# Antibody mutations against a DUF4248 domain-containing protein

Target, a DUF4248 domain-containing protein from Bacteroidaceae: MIVDEEKFVIKAYLKADLARLYSPNLPAGYAMCKLRSWIRRNKELHAHMYEGGEGKGDHSYTRRQVRLIFEYLGEP

Starting antibody Fv, numbered sequentially along its heavy (H:) and light (L:) chains: VH: QVQLQQPGAELVKPGASVKLSCKASGYTFTFYFINWVKQRPGQGLEWIGNIKPIPLITNYNEKFKRKATLTVDTSSSTAYMQLSSLTSDDSAVYYCVRLSLSRPGSIYWGQGTLVTVSA VL: DIVMTQAAPSVSVTPGESVSISCRSSKSVLSESLGNSLYWFLQRPGQSPQLLIYRISNRFSGVPDRFSGSGSGTAFTLRISRVEAEDVGVYYCLQNYFQRFTFGAGTKLELK

The predicted pose of the binder on its target:
């Protein structure tokens, strides 16, 4: 059986967890601020982030949002 | 094929600085972190830090924060680590390493640069 | 910080026999949201480390099936069956999520 490695990693994440993958030495709040800033500065990524009805106050990024983040910002 | 090319050796004097290079090929340079790892002779592996070109992100092991400076040149797909104020404790092999989360079996090590600090 | 502990600095094994190498983390490296971050490497004399096992138990392409990884939470094991002379070297565990890239101190495999 071949497991799709991309599907294992492209999934929903707590926003704090994903942010700390990019910035592992920062406190979760600061890491989240940095990730939000990188998303906002990428205009094409930002334009698509909430098209699935996701809330800006949600605690998690959905699988759809995570795919976009990795596609535009690269992997943590 | 992913490759990370490093010069084989650098001979430097105490108190000087050295800038080590890691030239990447075979993948999209800007999408991945490059990690730097130190190994003194007969010793284990120590993480120094990492750098992602775009967005530019650096993370340092606190132990090395005043010793190492990580930079990239995206036009040449090259990562650099500068080591400052060299002492004999800095004599080691230094590796660059690329790891991918979406392809976690896809981890690549450079061949390492042997830095020798000699009076 | 996560500390990765390989309690045995070396192990000795008779060729053809099996050996296990242990690695323990000071915090869990498993998370429902993050997945697994535990790797095993072999460094043969004079070479760069080479990947054996990723995500605790998955063999990297080209690694013989006599290498297997297991574990959960904070305790991990690399098992090598039918040990051969080319297996000699230092084995490292590595964790890579939420903490800096953290290695165990290594376990040297020697033949009797």
């Amino acid at each position: 059986m071949i497991v799709d490695e991309e599907k294992f990693v492209i999934k929903a994440y707590l926003k704090a967890d994903l942010a700390r993958l990019y910035s592992p030495n920062l406190p979760a709040g600061y890491a989240m601020c940095k990730l939000r800033s990188w998303i906002r500065r990428n205009k094409e990524l930002h334009a698509h982030m909430y098209e699935g009805g996701e809330g800006k106050g949600d605690h998690s990024y959905t699988r759809r949002q995570v795919r976009l983040i990795f596609e535009y910002l690269g992997e943590p | 094929q992913v490759q990370l090319q490093q010069p084989g050796a650098e001979l430097v004097k105490p108190g000087a600085s050295v800038k080590l290079s890691c030239k990447a090929s075979g993948y999209t340079f800007t999408f991945y972190f490059i990690n730097w790892v130190k190994q003194r002779p007969g010793q284990g592996l120590e993480w120094i830090g990492n750098i992602k070109p775009i967005p530019l992100i650096t993370n340092y092991n606190e132990k090395f924060k005043r010793k190492a400076t990580l930079t990239v040149d995206t036009s040449s797909s090259t990562a650099y680590m500068q080591l400052s104020s060299l002492t004999s404790d800095d004599s080691a092999v230094y590796y660059c390493v690329r790891l991918s989360l979406s392809r976690p079996g896809s981890i690549y090590w450079g061949q390492g640069t042997l830095v020798t600090v000699s009076a | 910080d996560i500390v990765m502990t390989q309690a045995a600095p070396s192990v000795s094994v008779t060729p053809g026999e099996s050996v296990s190498i242990s690695c323990r983390s000071s915090k869990s490296v498993l998370s429902e949201s993050l997945g697994n971050s535990l790797y095993w490497f072999l460094q043969r004399p004079g070479q760069s480390p080479q990947l054996l096992i990723y995500r605790i138990s998955n063999r990297f392409s080209g690694v013989p099936d006599r290498f297997s990884g297991s574990g959960s939470g904070t305790a991990f094991t690399l098992r090598i069956s039918r040990v051969e002379a080319e297996d000699v070297g230092v084995y490292y565990c590595l964790q890579n999520y939420f903490q800096r890239f953290t290695f165990g101190a290594g376990t040297k495999l020697e033949l009797k």

All structures and outcomes here are computed predictions, untested by experiment.

1. In CDR-H3, H:Pro104 rests against the target's Glu5. What does H:p.Pro104Ser do? Result: The design comes out far behind in the prediction, so the starting antibody remains the parent sequence. The model cannot place it confidently on the target. Proline restricts the backbone, and serine may leave the loop too flexible.

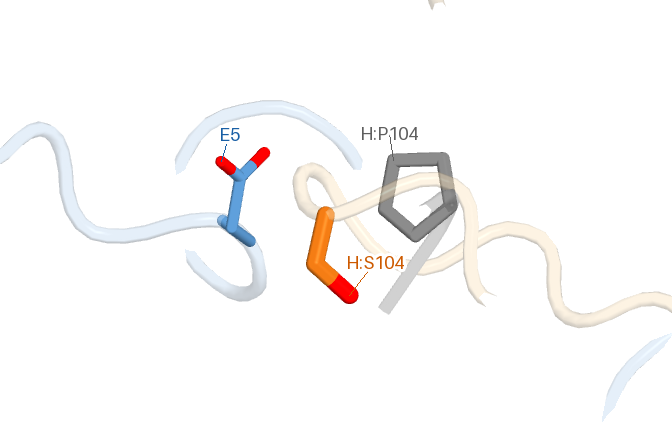
H:p.Pro104Ser overlaid on the parent pose near target Glu5, with the old side chain gray, the new one orange and target residues blue. In every panel, a dashed line is a polar contact in that particular model; the text counts only contacts that most of the models share.

2. H:Ser102 hydrogen-bonds to target Glu75 through both backbone and side chain, while H:Gly105 has no steady contact. How do H:p.Ser102Thr and H:p.Gly105Asn fare together? Result: They are predicted to boost binding, and both enter the parent sequence. H:Thr102 keeps both bonds and adds contact with target Glu6 and Val9, while H:Asn105 reaches Glu5. Threonine offers extra packing surface without giving up the hydroxyl, though either mutation could be responsible.

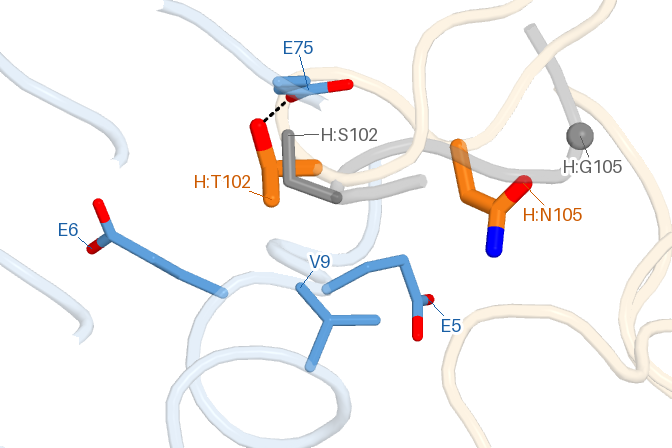
H:p.Ser102Thr and H:p.Gly105Asn with target Glu5, Glu6, Val9 and Glu75.

3. H:Phe33 in CDR-H1 touches target Pro76, and H:Arg103 forms a salt bridge with target Glu6. What follows from H:p.Phe33Tyr plus H:p.Arg103Ser? Result: The pair falls far behind in the prediction and is dropped. No reliable pose emerges. The added hydroxyl, the missing positive charge or both could be the cause.

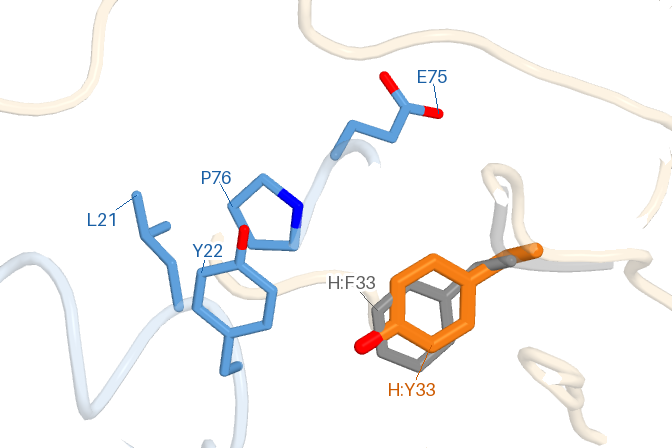
H:p.Phe33Tyr with target Leu21, Tyr22, Glu75 and Pro76.

4. H:Leu101 contacts target Val9 and makes a backbone hydrogen bond to Glu75, while H:Thr102 touches Glu6 and Val9 and bonds twice to Glu75. What about H:p.Leu101Ser with H:p.Thr102Asp? Result: Predicted binding is greatly diminished, and neither is kept. The pose shifts, H:Ser101 only grazes target Phe8, and H:Asp102 lies against Phe8 and Val9. Both lose Glu75, and the L:Arg55 salt bridge to target Glu5 breaks. Less hydrophobic bulk and a negative charge near target glutamates may both contribute.

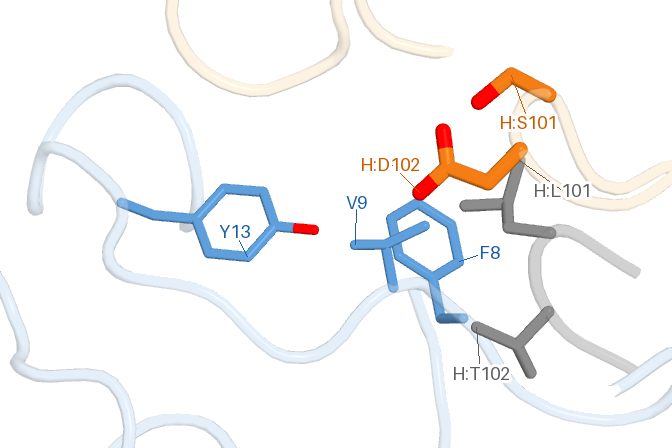
H:p.Leu101Ser and H:p.Thr102Asp with target Phe8, Val9 and Tyr13, the old binder overlaid on the new pose.

5. In CDR-H2, H:Ile57 sits against target Tyr22 and Trp38. What is the effect of H:p.Ile57Tyr? Result: This design lands far behind the parent sequence in the prediction and is discarded. Its position on the target is uncertain. Tyrosine may be too long for a spot that compact isoleucine fills beside two aromatic rings.

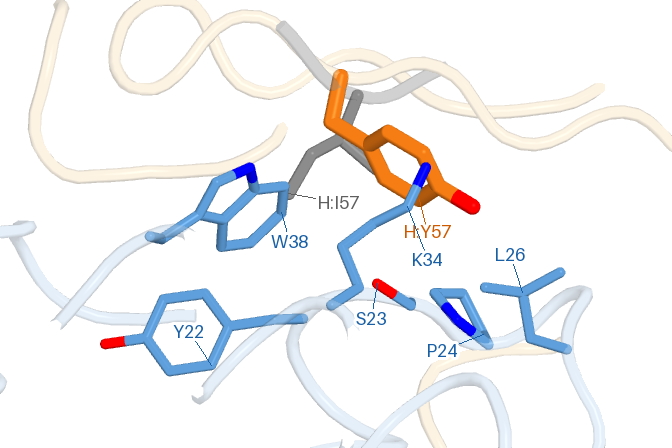
H:p.Ile57Tyr with target residues including Tyr22, Pro24 and Trp38.

6. H:Phe33 touches target Pro76, and L:Phe98 in CDR-L3 lies against target Arg20 and Leu21. How do H:p.Phe33Thr and L:p.Phe98Leu perform? Result: Together they are predicted to diminish binding sharply, and the parent sequence stands. H:Thr33 only brushes Pro76, and L:Leu98 only brushes Arg20, Leu21 and Pro24. The smaller side chains probably leave gaps, though their separate costs are unknown.

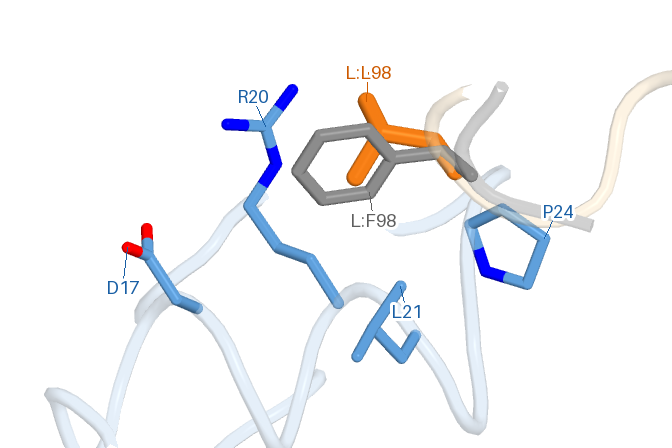
L:p.Phe98Leu with target Asp17, Arg20, Leu21 and Pro24.

7. H:Asn59 in CDR-H2 contacts target Pro24. What happens with H:p.Asn59Asp? Result: The prediction puts it far behind, so asparagine stays. H:Asp59 touches target Asn25 in a shifted pose, and H:Leu101 and H:Thr102 lose their backbone bonds to Glu75. In the starting design, asparagine hydrogen-bonds to the backbone of target Tyr22, so replacing its amide donor with a negative charge may suit this site poorly.

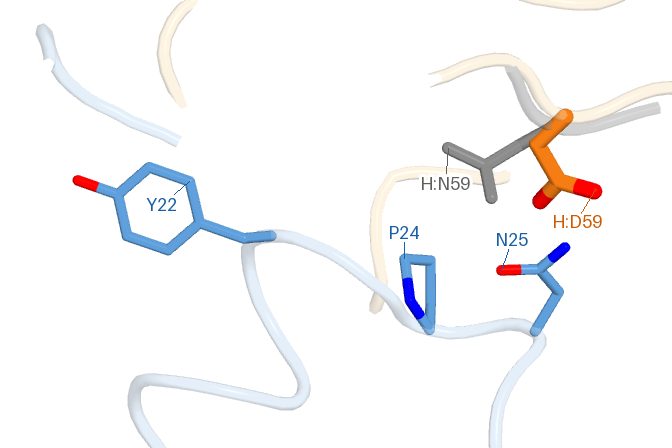
H:p.Asn59Asp with target Tyr22, Pro24 and Asn25.

8. H:Phe31 in CDR-H1 rests on target Gly74 and shares a backbone-to-backbone hydrogen bond with Glu75. What does H:p.Phe31Met do? Result: It comes out ahead in the prediction and joins the parent sequence. H:Met31 makes the same contacts, so these do not explain the gain. Flexible methionine may simply fit more easily against the target's backbone.

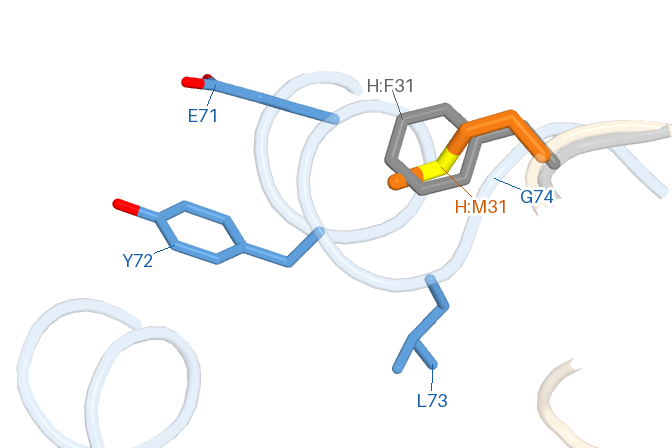
H:p.Phe31Met with target Glu71, Tyr72, Leu73 and Gly74.

9. H:Ser100 hydrogen-bonds to target Glu75, and the backbone of L:Ser33 in CDR-L1 bonds to target Lys11. What comes of H:p.Ser100Leu with L:p.Ser33Lys? Result: Binding is predicted to diminish greatly, and both are left out. The model finds no dependable placement. Leucine cannot replace the hydroxyl's bond, and lysine brings a like charge near Lys11, so either could be at fault.

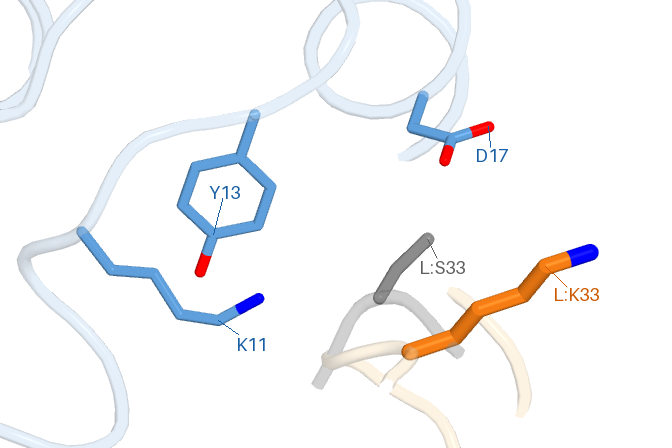
L:p.Ser33Lys overlaid on the parent pose near target Lys11, Tyr13 and Asp17.

10. H:Leu101 now touches target Val9 and Pro76, with its backbone bonded to Glu75. How does H:p.Leu101His compare? Result: It comes out about level in the prediction and is not adopted. In a shifted pose, H:His101 contacts target Tyr13 and Leu21 and hydrogen-bonds to Tyr13 and the Pro76 backbone. Both it and H:Ser100 lose their bonds to Glu75, so gains and losses may cancel.

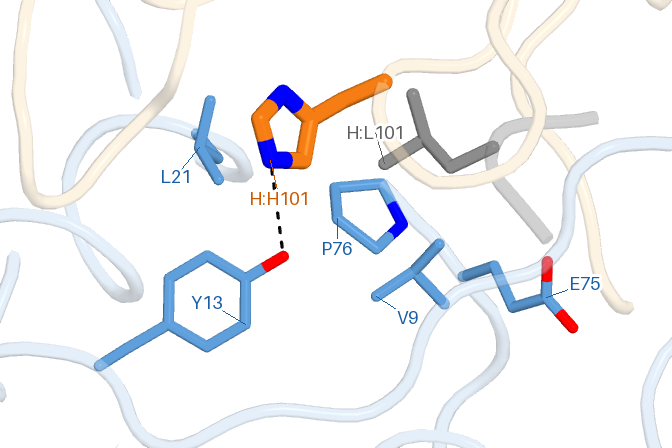
H:p.Leu101His with target Val9, Tyr13, Leu21, Glu75 and Pro76.

11. H:Phe33 still touches target Pro76. What does H:p.Phe33Tyr do alone? Result: It trails far behind in the prediction, and phenylalanine is retained. H:Tyr33 still meets Pro76, so the contacts do not explain the drop, though the hydroxyl may be hard to accommodate. This mutation could have been enough to account for design 3, leaving the role of H:Arg103 unsettled.

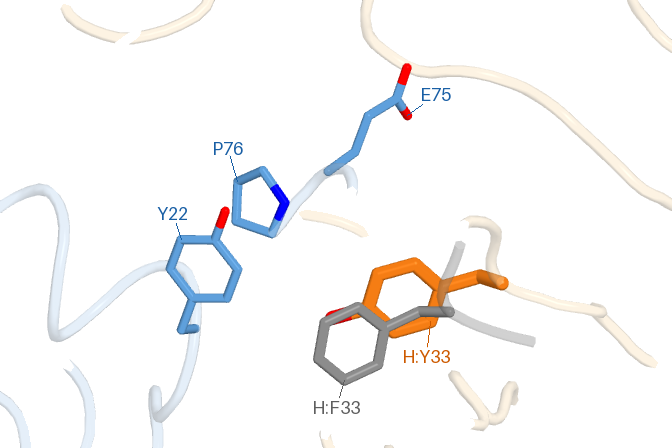
H:p.Phe33Tyr with target Tyr22, Glu75 and Pro76.

12. H:Leu101 contacts target Val9 and Pro76 and bonds to Glu75 through its backbone. What about H:p.Leu101Phe? Result: The mutation is predicted to boost binding and becomes part of the parent sequence. H:Phe101 keeps those contacts and adds target Tyr13, Leu21 and Phe70, while H:Arg103 regains its salt bridge to Glu6. The large nonpolar ring probably fills this hydrophobic pocket better than leucine or the more polar histidine.

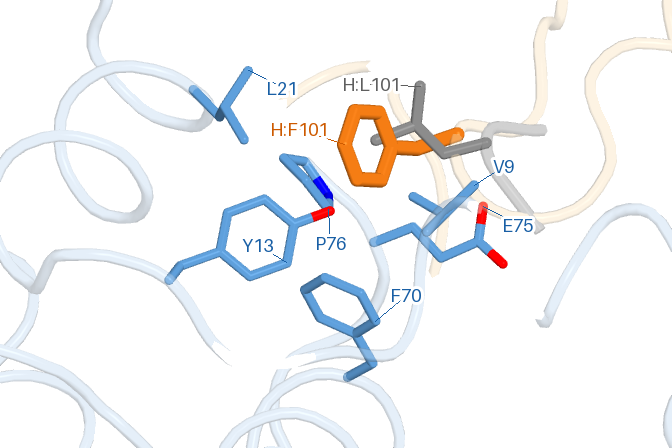
H:p.Leu101Phe with target Val9, Tyr13, Leu21, Phe70, Glu75 and Pro76.

13. H:Thr102 now lies against target Ile10, Phe70 and Glu75, bonding twice to Glu75. How does H:p.Thr102Asp fare by itself? Result: Predicted binding is much diminished, so threonine stays. H:Asp102 merely skims target Val9 and Tyr13, and both it and H:Phe101 lose their bonds to Glu75. A carboxylate likely repels the glutamate that serine and threonine can hydrogen-bond to.

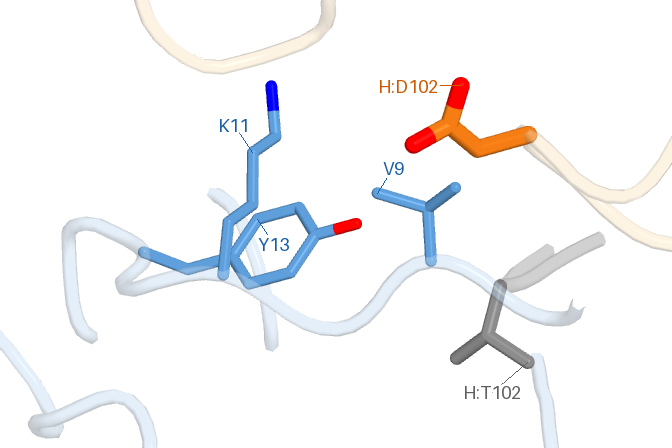
H:p.Thr102Asp with target Val9, Lys11 and Tyr13, the old binder overlaid on the new pose.

14. H:Phe101 touches target Val9, Tyr13, Leu21, Phe70 and Pro76, and its backbone bonds to Glu75. What follows from H:p.Phe101Pro? Result: The design comes out behind in the prediction and is set aside. H:Pro101 touches only Leu21, and H:Ser100 and H:Thr102 each lose a bond to Glu75. Proline probably underfills the pocket, and it has no backbone NH to donate.

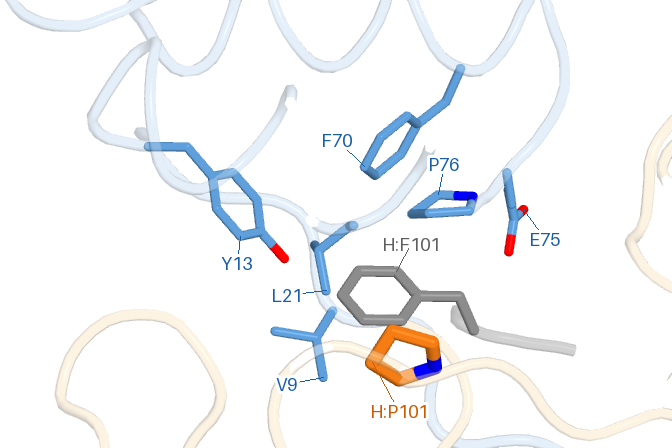
H:p.Phe101Pro with target Val9, Tyr13, Leu21, Phe70, Glu75 and Pro76.

15. L:Leu34 in CDR-L1 rests against target Tyr13. What is the effect of L:p.Leu34Ile? Result: Predicted binding is essentially unchanged, and the parent sequence keeps leucine. L:Ile34 touches Tyr13 and Leu21, while L:Arg55 loses contact with target Phe8. The two similar hydrophobic side chains seem to serve equally well.

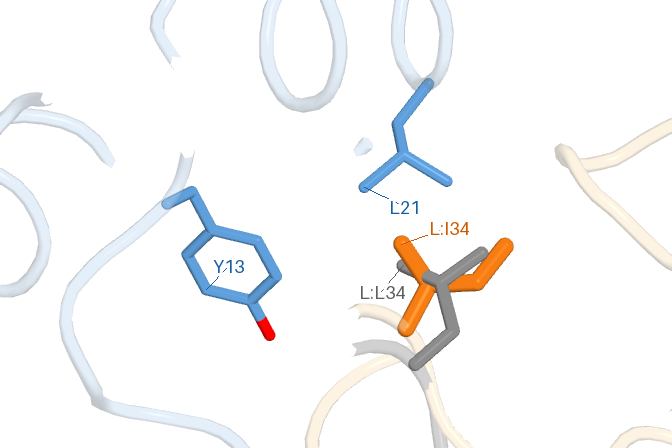
L:p.Leu34Ile with target Tyr13 and Leu21.

16. L:Glu32 in CDR-L1 only grazes target Lys11. What does L:p.Glu32Lys do? Result: The prediction is about even, and the mutation is not carried forward. L:Lys32 has no steady contact with the target. The position is probably too peripheral for a charge reversal to matter.

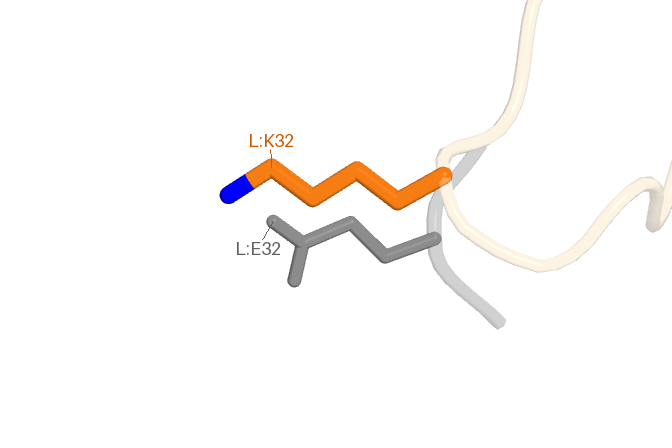
L:p.Glu32Lys, with no target residue close enough to be drawn.

17. H:Phe33 now contacts target Tyr22 and Pro76. How does H:p.Phe33Leu perform? Result: It comes out far behind in the prediction and is not kept. H:Leu33 retains only Pro76, and the hydrogen bonds from H:Asn59 to target Tyr22 and from H:Tyr60 to Asn25 disappear. Since tyrosine also does poorly, the site seems to need both phenylalanine's shape and its nonpolar edge.

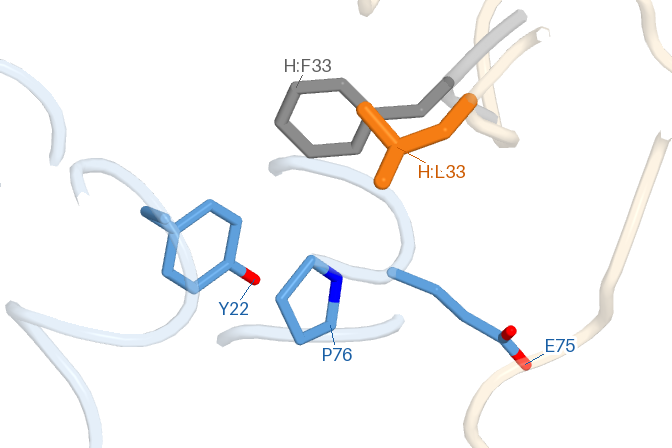
H:p.Phe33Leu with target Tyr22, Glu75 and Pro76.

The best design overall is design 12, which carries H:p.Phe31Met, H:p.Leu101Phe, H:p.Ser102Thr and H:p.Gly105Asn. It comes out far ahead of the starting antibody in the prediction, with a confidently modelled interface.

Final sequence: VH: QVQLQQPGAELVKPGASVKLSCKASGYTFTMYFINWVKQRPGQGLEWIGNIKPIPLITNYNEKFKRKATLTVDTSSSTAYMQLSSLTSDDSAVYYCVRLSFTRPNSIYWGQGTLVTVSA VL: DIVMTQAAPSVSVTPGESVSISCRSSKSVLSESLGNSLYWFLQRPGQSPQLLIYRISNRFSGVPDRFSGSGSGTAFTLRISRVEAEDVGVYYCLQNYFQRFTFGAGTKLELK

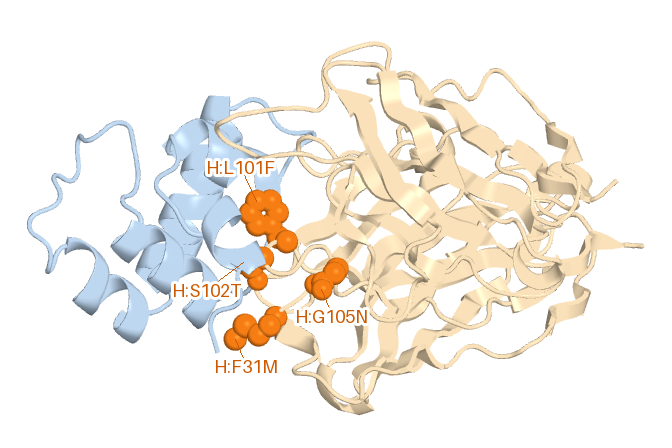
The final complex, with the target pale blue, the binder pale orange and side chains that differ from the start as orange spheres.

The predictions favor a binder that surrounds target Glu75 with hydrogen bonds, from the hydroxyls of H:Ser100 and H:Thr102 and the backbones of H:Met31, H:Phe101 and H:Thr102. They also favor a large nonpolar ring at H:101, in the pocket formed by target Val9, Tyr13, Leu21, Phe70 and Pro76.

Around this core, the preferred residues are phenylalanine at H:33 against target Tyr22 and Pro76, compact isoleucine at H:57 beside Trp38, neutral asparagine at H:59 and proline at H:104. H:Arg103 and L:Arg55 pair with target Glu6 and Glu5, and L:Phe98 covers Arg20 and Leu21, although none of these three is tested alone. L:32 tolerates lysine, and L:34 tolerates isoleucine.

The changes to avoid, according to the predictions, are aspartate at H:59 or H:102, tyrosine at H:33 or H:57, smaller side chains at H:33 or H:101, and serine in place of H:Pro104.